The target was a putative pterin-4-alpha-carbinolamine dehydratase from Cyanobacteriota.

Target sequence: MSNSQTSNSQLSEAELKKALGELSGWSIEAGKLHRQYQFKSFVEAFGFMSSLALVAESMGHHPEWFNVYNRVTIDLTTHDAGGITAKDVELARKANQLAK

Starting binder sequence: GGKKKKDEEEDKEIDKLWKEVRKEAKKRFKKLEKKYLSKKQERLLDKILRQPREEFKEARRKAGGKDKDKLKYAFRFKFRWPW

Computed backbone of the complex, before any changes:
């Protein structure tokens, strides 16, 4: 909807640092936004992952993720931008909201 | 239910588990977006869940005796976008 700005550009160091301060549980690992979520059950973990996939598709942005039992590991980057963009940050923010 | 075929019964149990996964995904989506899934989103969710469900069924068929009940604890899935 509001894609009129250059949201596909790699975030500056300052922008990324500010975003990380607002993204509970996320860190930088190998140049990507990284978080592991743990749930009470397989159903909750995979349900979370599947709900996030719906959001990711609506944004046209697809994370790397991995599930074992009640854990979901997510890594976010924008390949075309060569780094982390505002889309990665927004998806991480929505992931935190979906996990609650 | 009478048991006619071991694989068919196991598949039905797995289908029930993945229906629970689907329900959980829809619940979380509705909570975030404050609206029900669209028809297109319902189809997308089914596509998202098809591959891991089939991999789970295959993994369970390969698992020996006692390990079948613990499969969900050991099952590993790396999500690959099919589109």
């Amino acid at each position: 909807m509001s894609n009129s700005q250059t949201s596909n550009s790699q975030l500056s160091e300052a922008e990324l640092k500010k975003a990380l301060g607002e993204l509970s549980g996320w860190s930088i690992e190998a140049g990507k936004l990284h978080r592991q979520y743990q749930f009470k059950s397989f159903v909750e973990a995979f349900g979370f992952m599947s709900s996030l996939a719906l959001v990711a598709e609506s944004m046209g942005h697809h994370p790397e993720w991995f599930n074992v039992y009640n854990r979901v590991t997510i890594d976010l980057t924008t390949h075309d931008a060569g780094g982390i963009t505002a889309k990665d940050v927004e998806l991480a923010r929505k992931a935190n909201q979906l996990a609650k | 239910g009478g048991k006619k075929k071991k694989d068919e019964e196991e598949d039905k149990e797995i289908d029930k588990l993945w229906k629970e996964v689907r329900k959980e995904a829809k619940k979380r989506f509705k909570k975030l977006e404050k609206k029900y899934l669209s028809k297109k989103q319902e189809r997308l969710l089914d596509k998202i869940l098809r591959q891991p469900r089939e991999e789970f069924k295959e993994a369970r068929r390969k698992a020996g005796g006692k390990d079948k009940d613990k499969l969900k604890y050991a099952f590993r899935f790396k999500f690959r976008w099919p589109w």

All structures and binding outcomes here are predictions from modelled interfaces, and none was measured.

## Mutant 1: Trp83Leu

Versus the reference (the best design so far, here the starting one), Trp83Leu was predicted to be an equally good binder. The binder's terminal tryptophan had rested against target Glu57, which leucine only grazed. Nearby, binder Phe79 lost its backbone hydrogen bond to target Trp65. A large ring at the tip seemed dispensable.

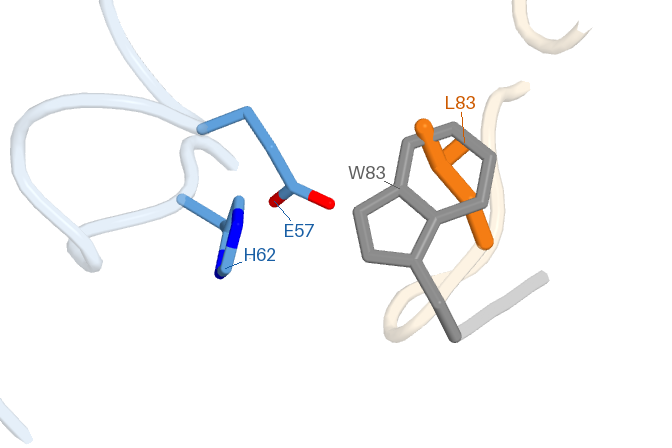
Trp83Leu near target Glu57 and His62, with the old side chain gray, the new one orange and the target's residues blue. These views use one predicted model apiece and draw its polar contacts as dashes; some don't hold up in repeat predictions, and the text doesn't count them.

## Mutant 2: Val21Phe + Glu33Leu

Relative to the reference, Val21Phe + Glu33Leu greatly weakened the predicted association. In the binder's first helix, Phe21 kept valine's contacts with target Val43 and Phe46 and reached Phe42, but binder Leu17 and Trp18 lost hold of that residue. Leu33 gave up the salt bridge to target Lys94. Crowding, the missing charge pair or both could have been responsible.

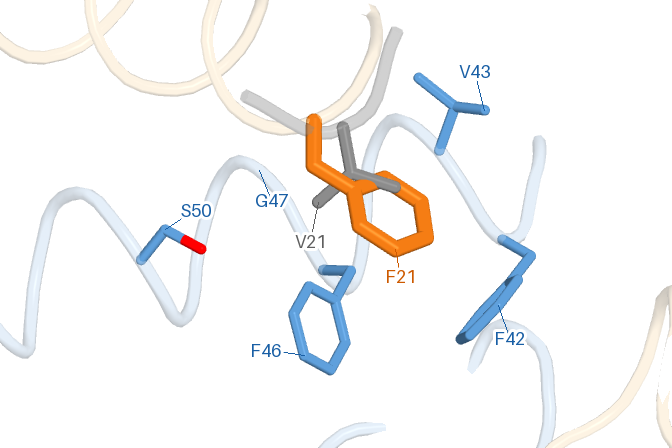
Val21Phe beside target Phe42, Val43 and Phe46.

## Mutant 3: Phe75Ser

After Phe75Ser, the modelled binder held on about as tightly as the reference. The ring in its third helix had lain against target Phe42, whereas serine met target Tyr69. Binder Ala74 and Phe77 took over contact with Phe42, which may have compensated.

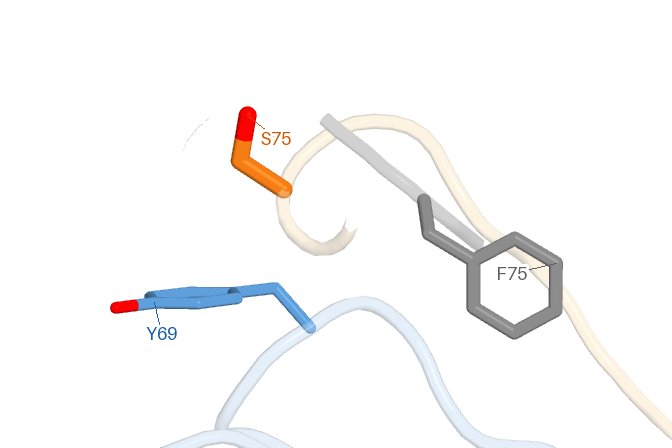
Phe75Ser near target Tyr69, with the old binder laid onto the new pose.

## Mutant 4: Phe29Trp + Tyr73Leu

The interaction made by Phe29Trp + Tyr73Leu kept the reference's predicted strength. Binder Phe29 had covered target Leu54 and Val55, and the larger tryptophan retained only Leu54. Binder Leu73 met target Tyr69 as tyrosine had, suggesting that this contact needed no aromatic ring.

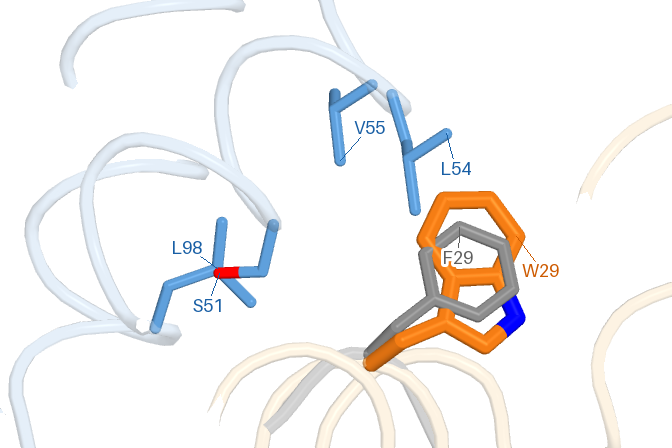
Phe29Trp beside target Leu54 and Val55.

## Mutant 5: Phe77Arg

Following Phe77Arg, the complex showed unchanged predicted binding. In the binder's final loop, Phe77 had touched target Phe46 and made a backbone hydrogen bond to Asn67. Arginine merely brushed target Trp65 and Phe66, so the earlier contacts apparently contributed little on balance.

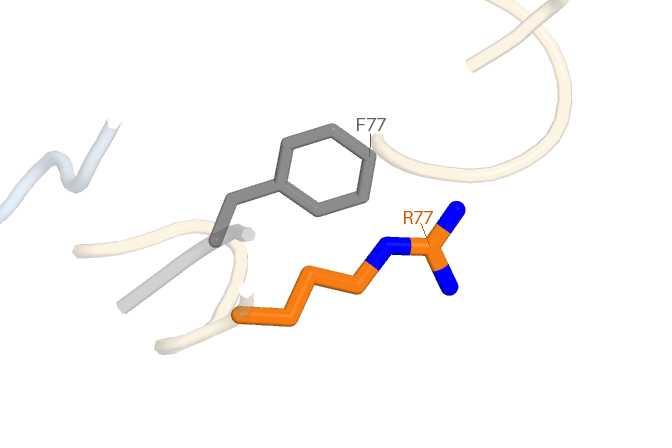
Phe77Arg, with the old binder laid onto the new pose and no target residue close enough to draw.

## Mutant 6: Leu32Ser + Trp81Thr

With Leu32Ser + Trp81Thr in place, the binder was predicted to bind much as before. Binder Ser32 stayed against target Gln97 and Leu98 but lost Lys94. Binder Trp81 had spanned target Ala53, Ala56, Glu57, His62, Pro63 and Trp65, while threonine reached only His62. New contacts may have offset this, as binder Phe79 settled against target Phe46 and Met49, and binder Lys31 hydrogen-bonded to the backbone of target Lys100.

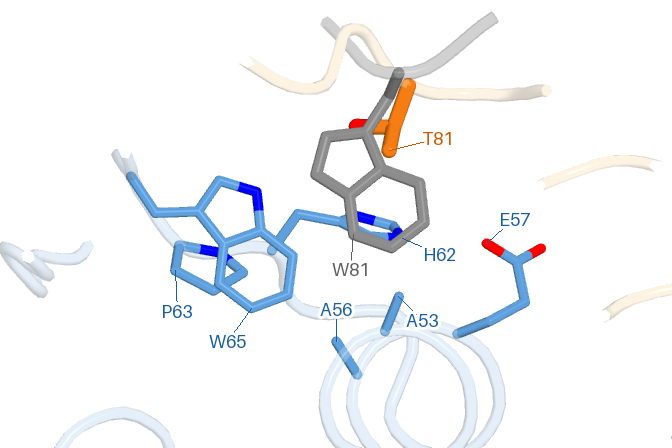
Trp81Thr among target Ala53, Glu57, His62 and Trp65.

## Mutant 7: Leu17Ile + Phe75Tyr

Leu17Ile + Phe75Tyr was probably as good a binder as the reference, according to the prediction. Binder Ile17 preserved leucine's hydrophobic contact with target Phe42. Binder Tyr75 left Phe42 and only skimmed target Val68 and Tyr69, again suggesting that phenylalanine was replaceable there.

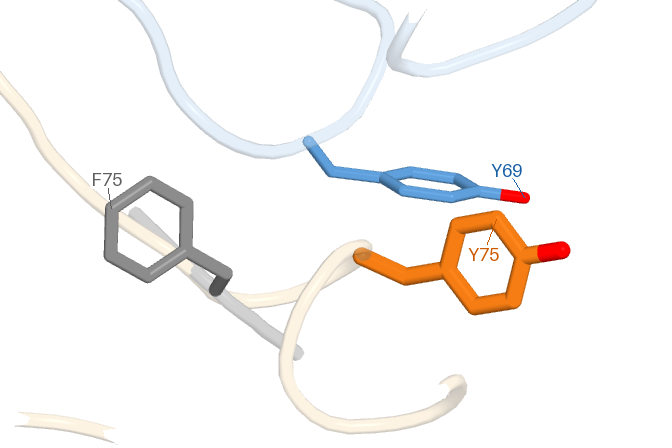
Phe75Tyr near target Tyr69, with the old binder laid onto the new pose.

## Mutant 8: Trp18Tyr + Leu44Phe

Relative to the reference, Trp18Tyr + Leu44Phe strengthened the predicted association. Binder Tyr18 kept tryptophan's partners, target Phe42 and Phe46. In the second helix, binder Phe44 added target Ala53 to leucine's contacts with Leu54 and Glu57, while binder Ile48 withdrew from that surface. Binder Phe75 also gained a backbone hydrogen bond to target Tyr69.

A broad ring could plausibly cover the target's helix better than leucine, although neither mutation was tested alone. Both were carried forward as the new reference.

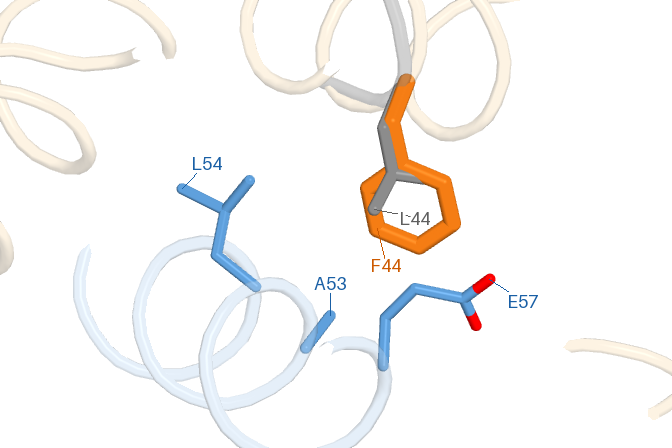
Leu44Phe against target Ala53, Leu54 and Glu57.

## Mutant 9: Arg28Asn

After Arg28Asn, the binder was predicted to grip about as tightly as the reference. Binder Arg28 had lain against target Phe48 and hydrogen-bonded to the backbone of Leu98 and Ala99. The shorter asparagine made only glancing contacts, and the modelled structure did not explain why this cost so little.

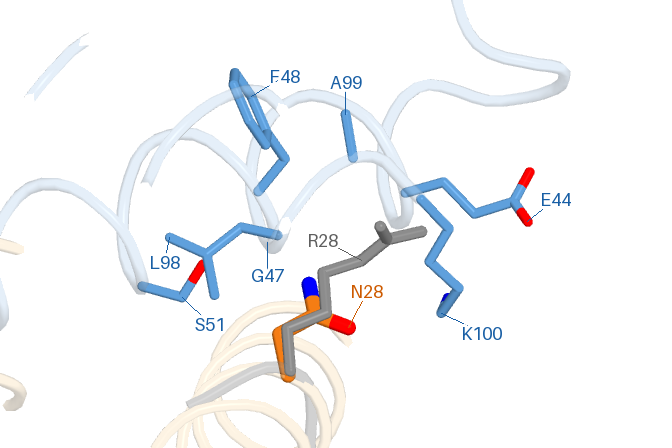
Arg28Asn near target Phe48, Leu98 and Ala99.

## Mutant 10: Arg28Pro + Leu32Pro

The interaction made by Arg28Pro + Leu32Pro lost a great deal of predicted strength. The original residues had engaged target Phe48 and the stretch from Lys94 to Ala99, but the mutant could not be placed reliably on the target. Proline lacks the amide hydrogen needed for helical hydrogen bonding. Since asparagine at 28 and serine at 32 had been tolerated, disruption of the binder's first helix was the likely cause.

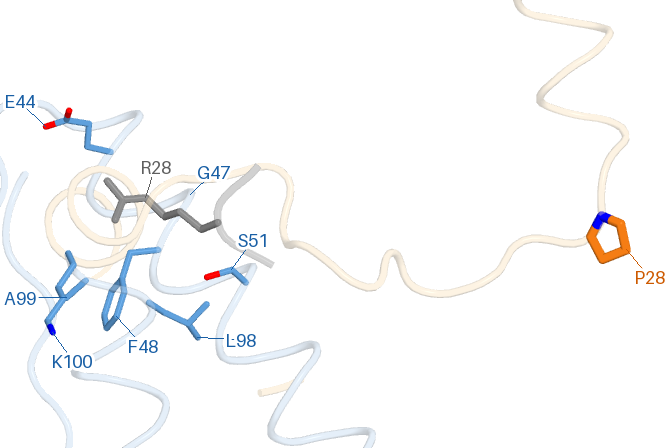
Arg28Pro near target Phe48, Leu98 and Ala99, with the mutant laid onto the earlier design's pose.

## Mutant 11: Phe77Tyr

Following Phe77Tyr, predicted binding was unchanged. In the current reference, binder Phe77 only grazed target Asn67 and Val68. Tyrosine did the same, and its hydroxyl apparently found no useful partner.

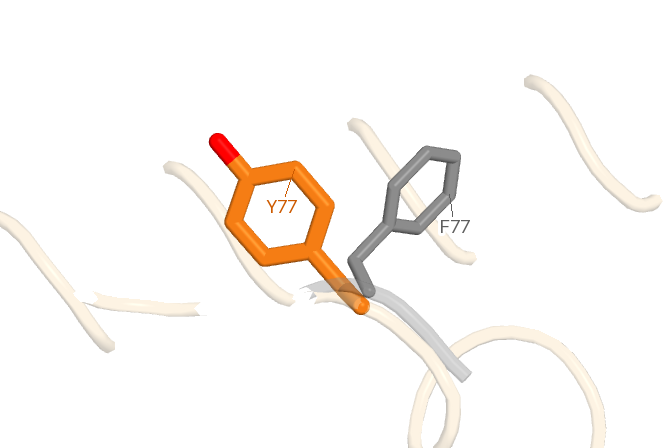
Phe77Tyr, with no target residue close enough to draw.

## Mutant 12: Val21Ile + Phe44Leu

With Val21Ile + Phe44Leu in place, the binder was expected to bind worse. Binder Ile21 retained valine's contacts with target Phe42, Val43 and Phe46. Restoring leucine at binder position 44 lost target Ala53, and binder Phe75 slipped off target Tyr69. This supported a role for the ring at 44, though extra bulk at 21 might also have hurt.

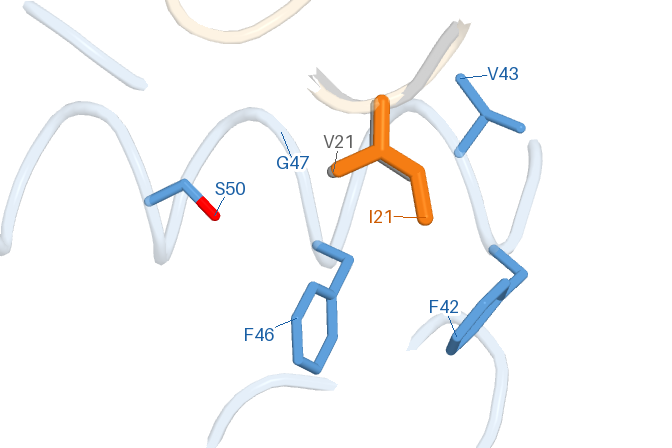
Val21Ile beside target Phe42, Val43 and Phe46.

## Mutant 13: Arg80Gln

Versus the reference, Arg80Gln was predicted to be an equally good binder. Both side chains rested against target Phe66 from the binder's final loop, so the positive charge seemed unnecessary.

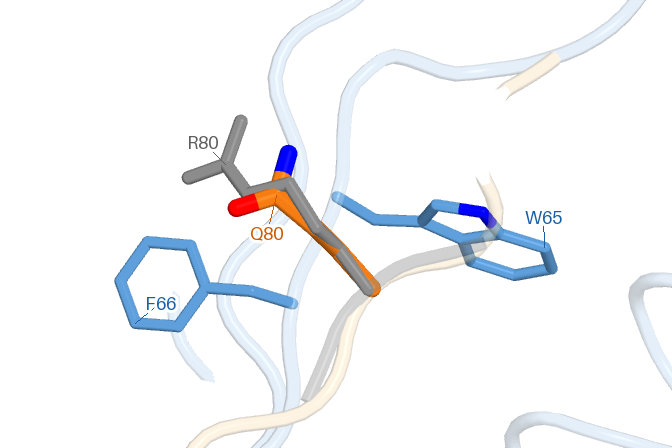
Arg80Gln near target Trp65 and Phe66.

## Mutant 14: Phe75His + Arg80Lys

Phe75His + Arg80Lys did not alter the predicted association. Binder His75 stayed against target Tyr69 but lost both the backbone hydrogen bond to it and the contact with target Phe42. As with serine earlier, binder Ala74 picked up Phe42. Binder Lys80 maintained arginine's contact with target Phe66.

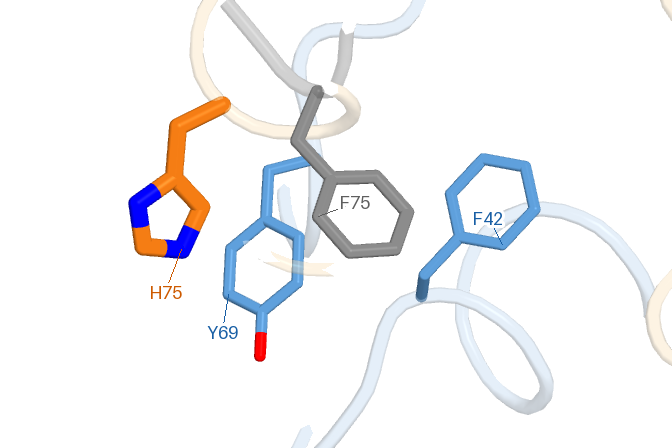
Phe75His near target Phe42 and Tyr69.

## Mutant 15: Ala25Lys + Glu33Asp

After Ala25Lys + Glu33Asp, the modelled binder held on far more loosely than the reference. Binder Ala25 had nestled against target Gly47, Ser50 and Ser51, whereas lysine kept only Ser50. The pose shifted, and binder Tyr18 left target Phe42 and Phe46. Lysine was probably too long for this close approach between helices. However, the shorter Asp33 also lost the salt bridge to target Lys94, so the causes could not be separated.

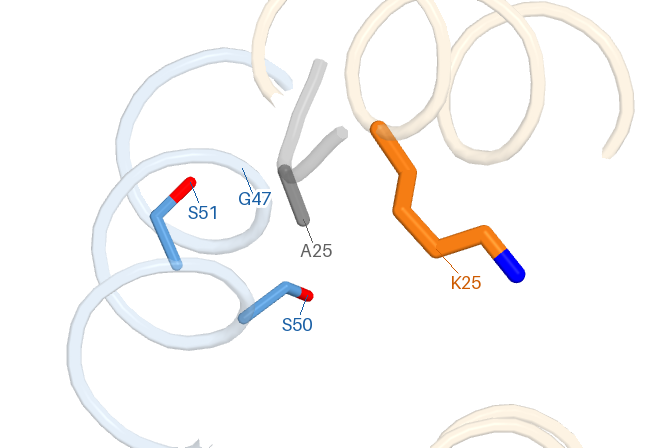
Ala25Lys against target Gly47, Ser50 and Ser51.

## Mutant 16: Tyr18Met

The interaction made by Tyr18Met matched the reference in predicted strength. Methionine, like tyrosine, covered target Phe42 and Phe46. Binder position 18 thus appeared to need hydrophobic bulk more than aromaticity.

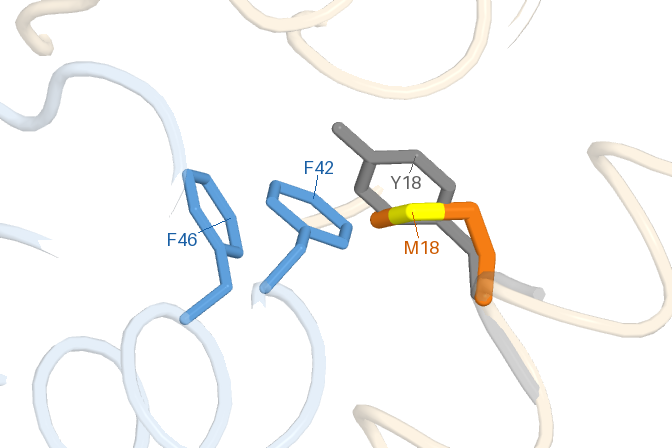
Tyr18Met against target Phe42 and Phe46.

## Mutant 17: Phe77Gln

Following Phe77Gln, the complex showed improved predicted binding. Glutamine brushed target Asn67 and Val68 as lightly as phenylalanine had, and binder Phe56 lost touch with target Phe42, so the contacts did not explain the gain. A polar side chain might have suited this loop position, but arginine had brought no benefit in the starting design. Phe77Gln was carried forward into the new reference.

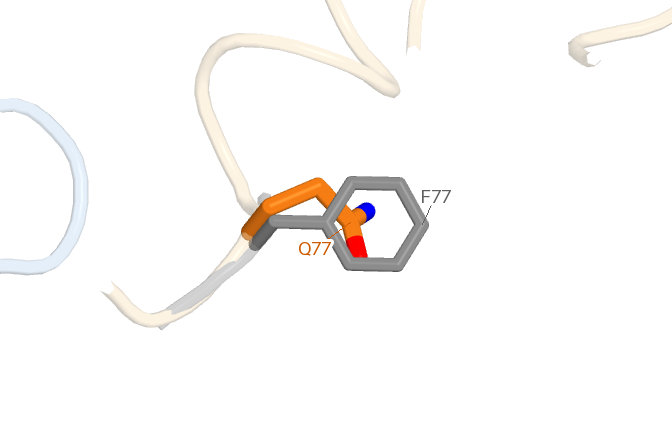
Phe77Gln, with no target residue close enough to draw.

## Mutant 18: Ile48Phe + Arg76Pro

With Ile48Phe + Arg76Pro in place, the binder was predicted to bind worse. Binder Phe48 pressed against target Ser50 and Ala53, which isoleucine had only skimmed, and reached Trp65. Binder Pro76, like arginine, hardly met the target, but neighboring Phe75 lost target Phe42 and Tyr69, including its backbone hydrogen bond. Proline may have distorted the end of the third helix, or the added ring may have displaced the binder's tail.

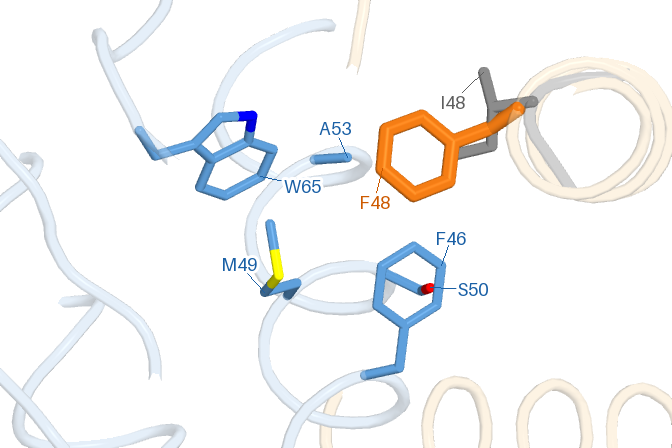
Ile48Phe beside target Ser50, Ala53 and Trp65.

## Mutant 19: Lys78Arg + Phe79Leu

Versus the reference, Lys78Arg + Phe79Leu was predicted to be the weaker binder. Binder Arg78 traded lysine's contacts with target Phe66 and Val68 for a hydrogen bond to the Trp65 backbone. Binder Leu79 kept target Phe46 and added Met49 and Trp65, but lost the backbone hydrogen bond to Asn67. Binder Phe75 again left target Phe42 and Tyr69. Together, the mutations appeared to have realigned the loop less favorably along the target's strand.

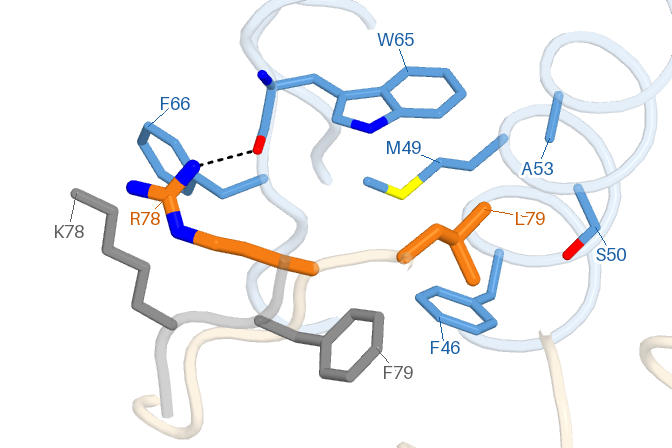
Lys78Arg + Phe79Leu near target Phe46, Met49, Trp65 and Phe66, with the old binder laid onto the new pose.

## What this target wants from a binder

The best design was mutant 17, which carried Trp18Tyr + Leu44Phe + Phe77Gln and was predicted to bind better than the starting design.

Final binder sequence: GGKKKKDEEEDKEIDKLYKEVRKEAKKRFKKLEKKYLSKKQERFLDKILRQPREEFKEARRKAGGKDKDKLKYAFRQKFRWPW

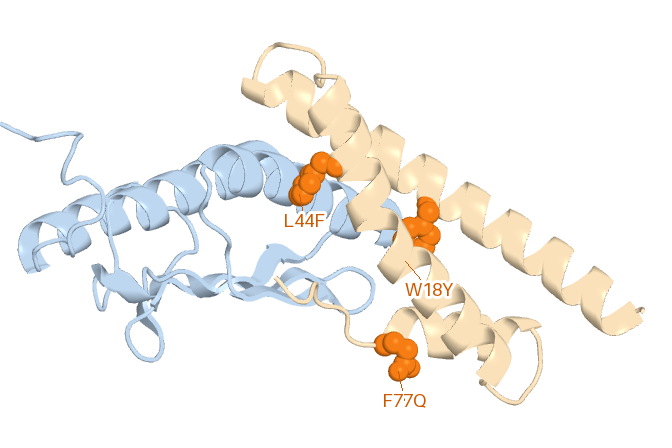
The final complex, with the target pale blue, the binder pale orange and the side chains that differ from the start as orange spheres.

The predictions favored an intact first helix lying along the target's helix from Phe42 to Val55. That meant hydrophobic side chains at binder positions 17 and 18 over target Phe42 and Phe46, valine at 21, a small alanine at 25 facing target Gly47, and an aromatic at 29 over target Leu54. They also favored glutamate at 33, paired with target Lys94, and phenylalanine at 44, over target Ala53, Leu54 and Glu57. Support for positions 21, 25, 33 and 44 came only from paired mutations.

Along the target's strand, the predictions favored keeping binder Lys78 and Phe79, with backbone hydrogen bonds to target Asn67 and Tyr69, and placing glutamine at 77. Binder positions 28, 32, 75, 80, 81 and 83 accepted quite different side chains.

The changes to avoid, on these predictions, were prolines in the binder's helices, added bulk at 21 or 25, and loss of the salt bridge. Extra contacts at one position were no guarantee of better predicted binding when others were lost elsewhere.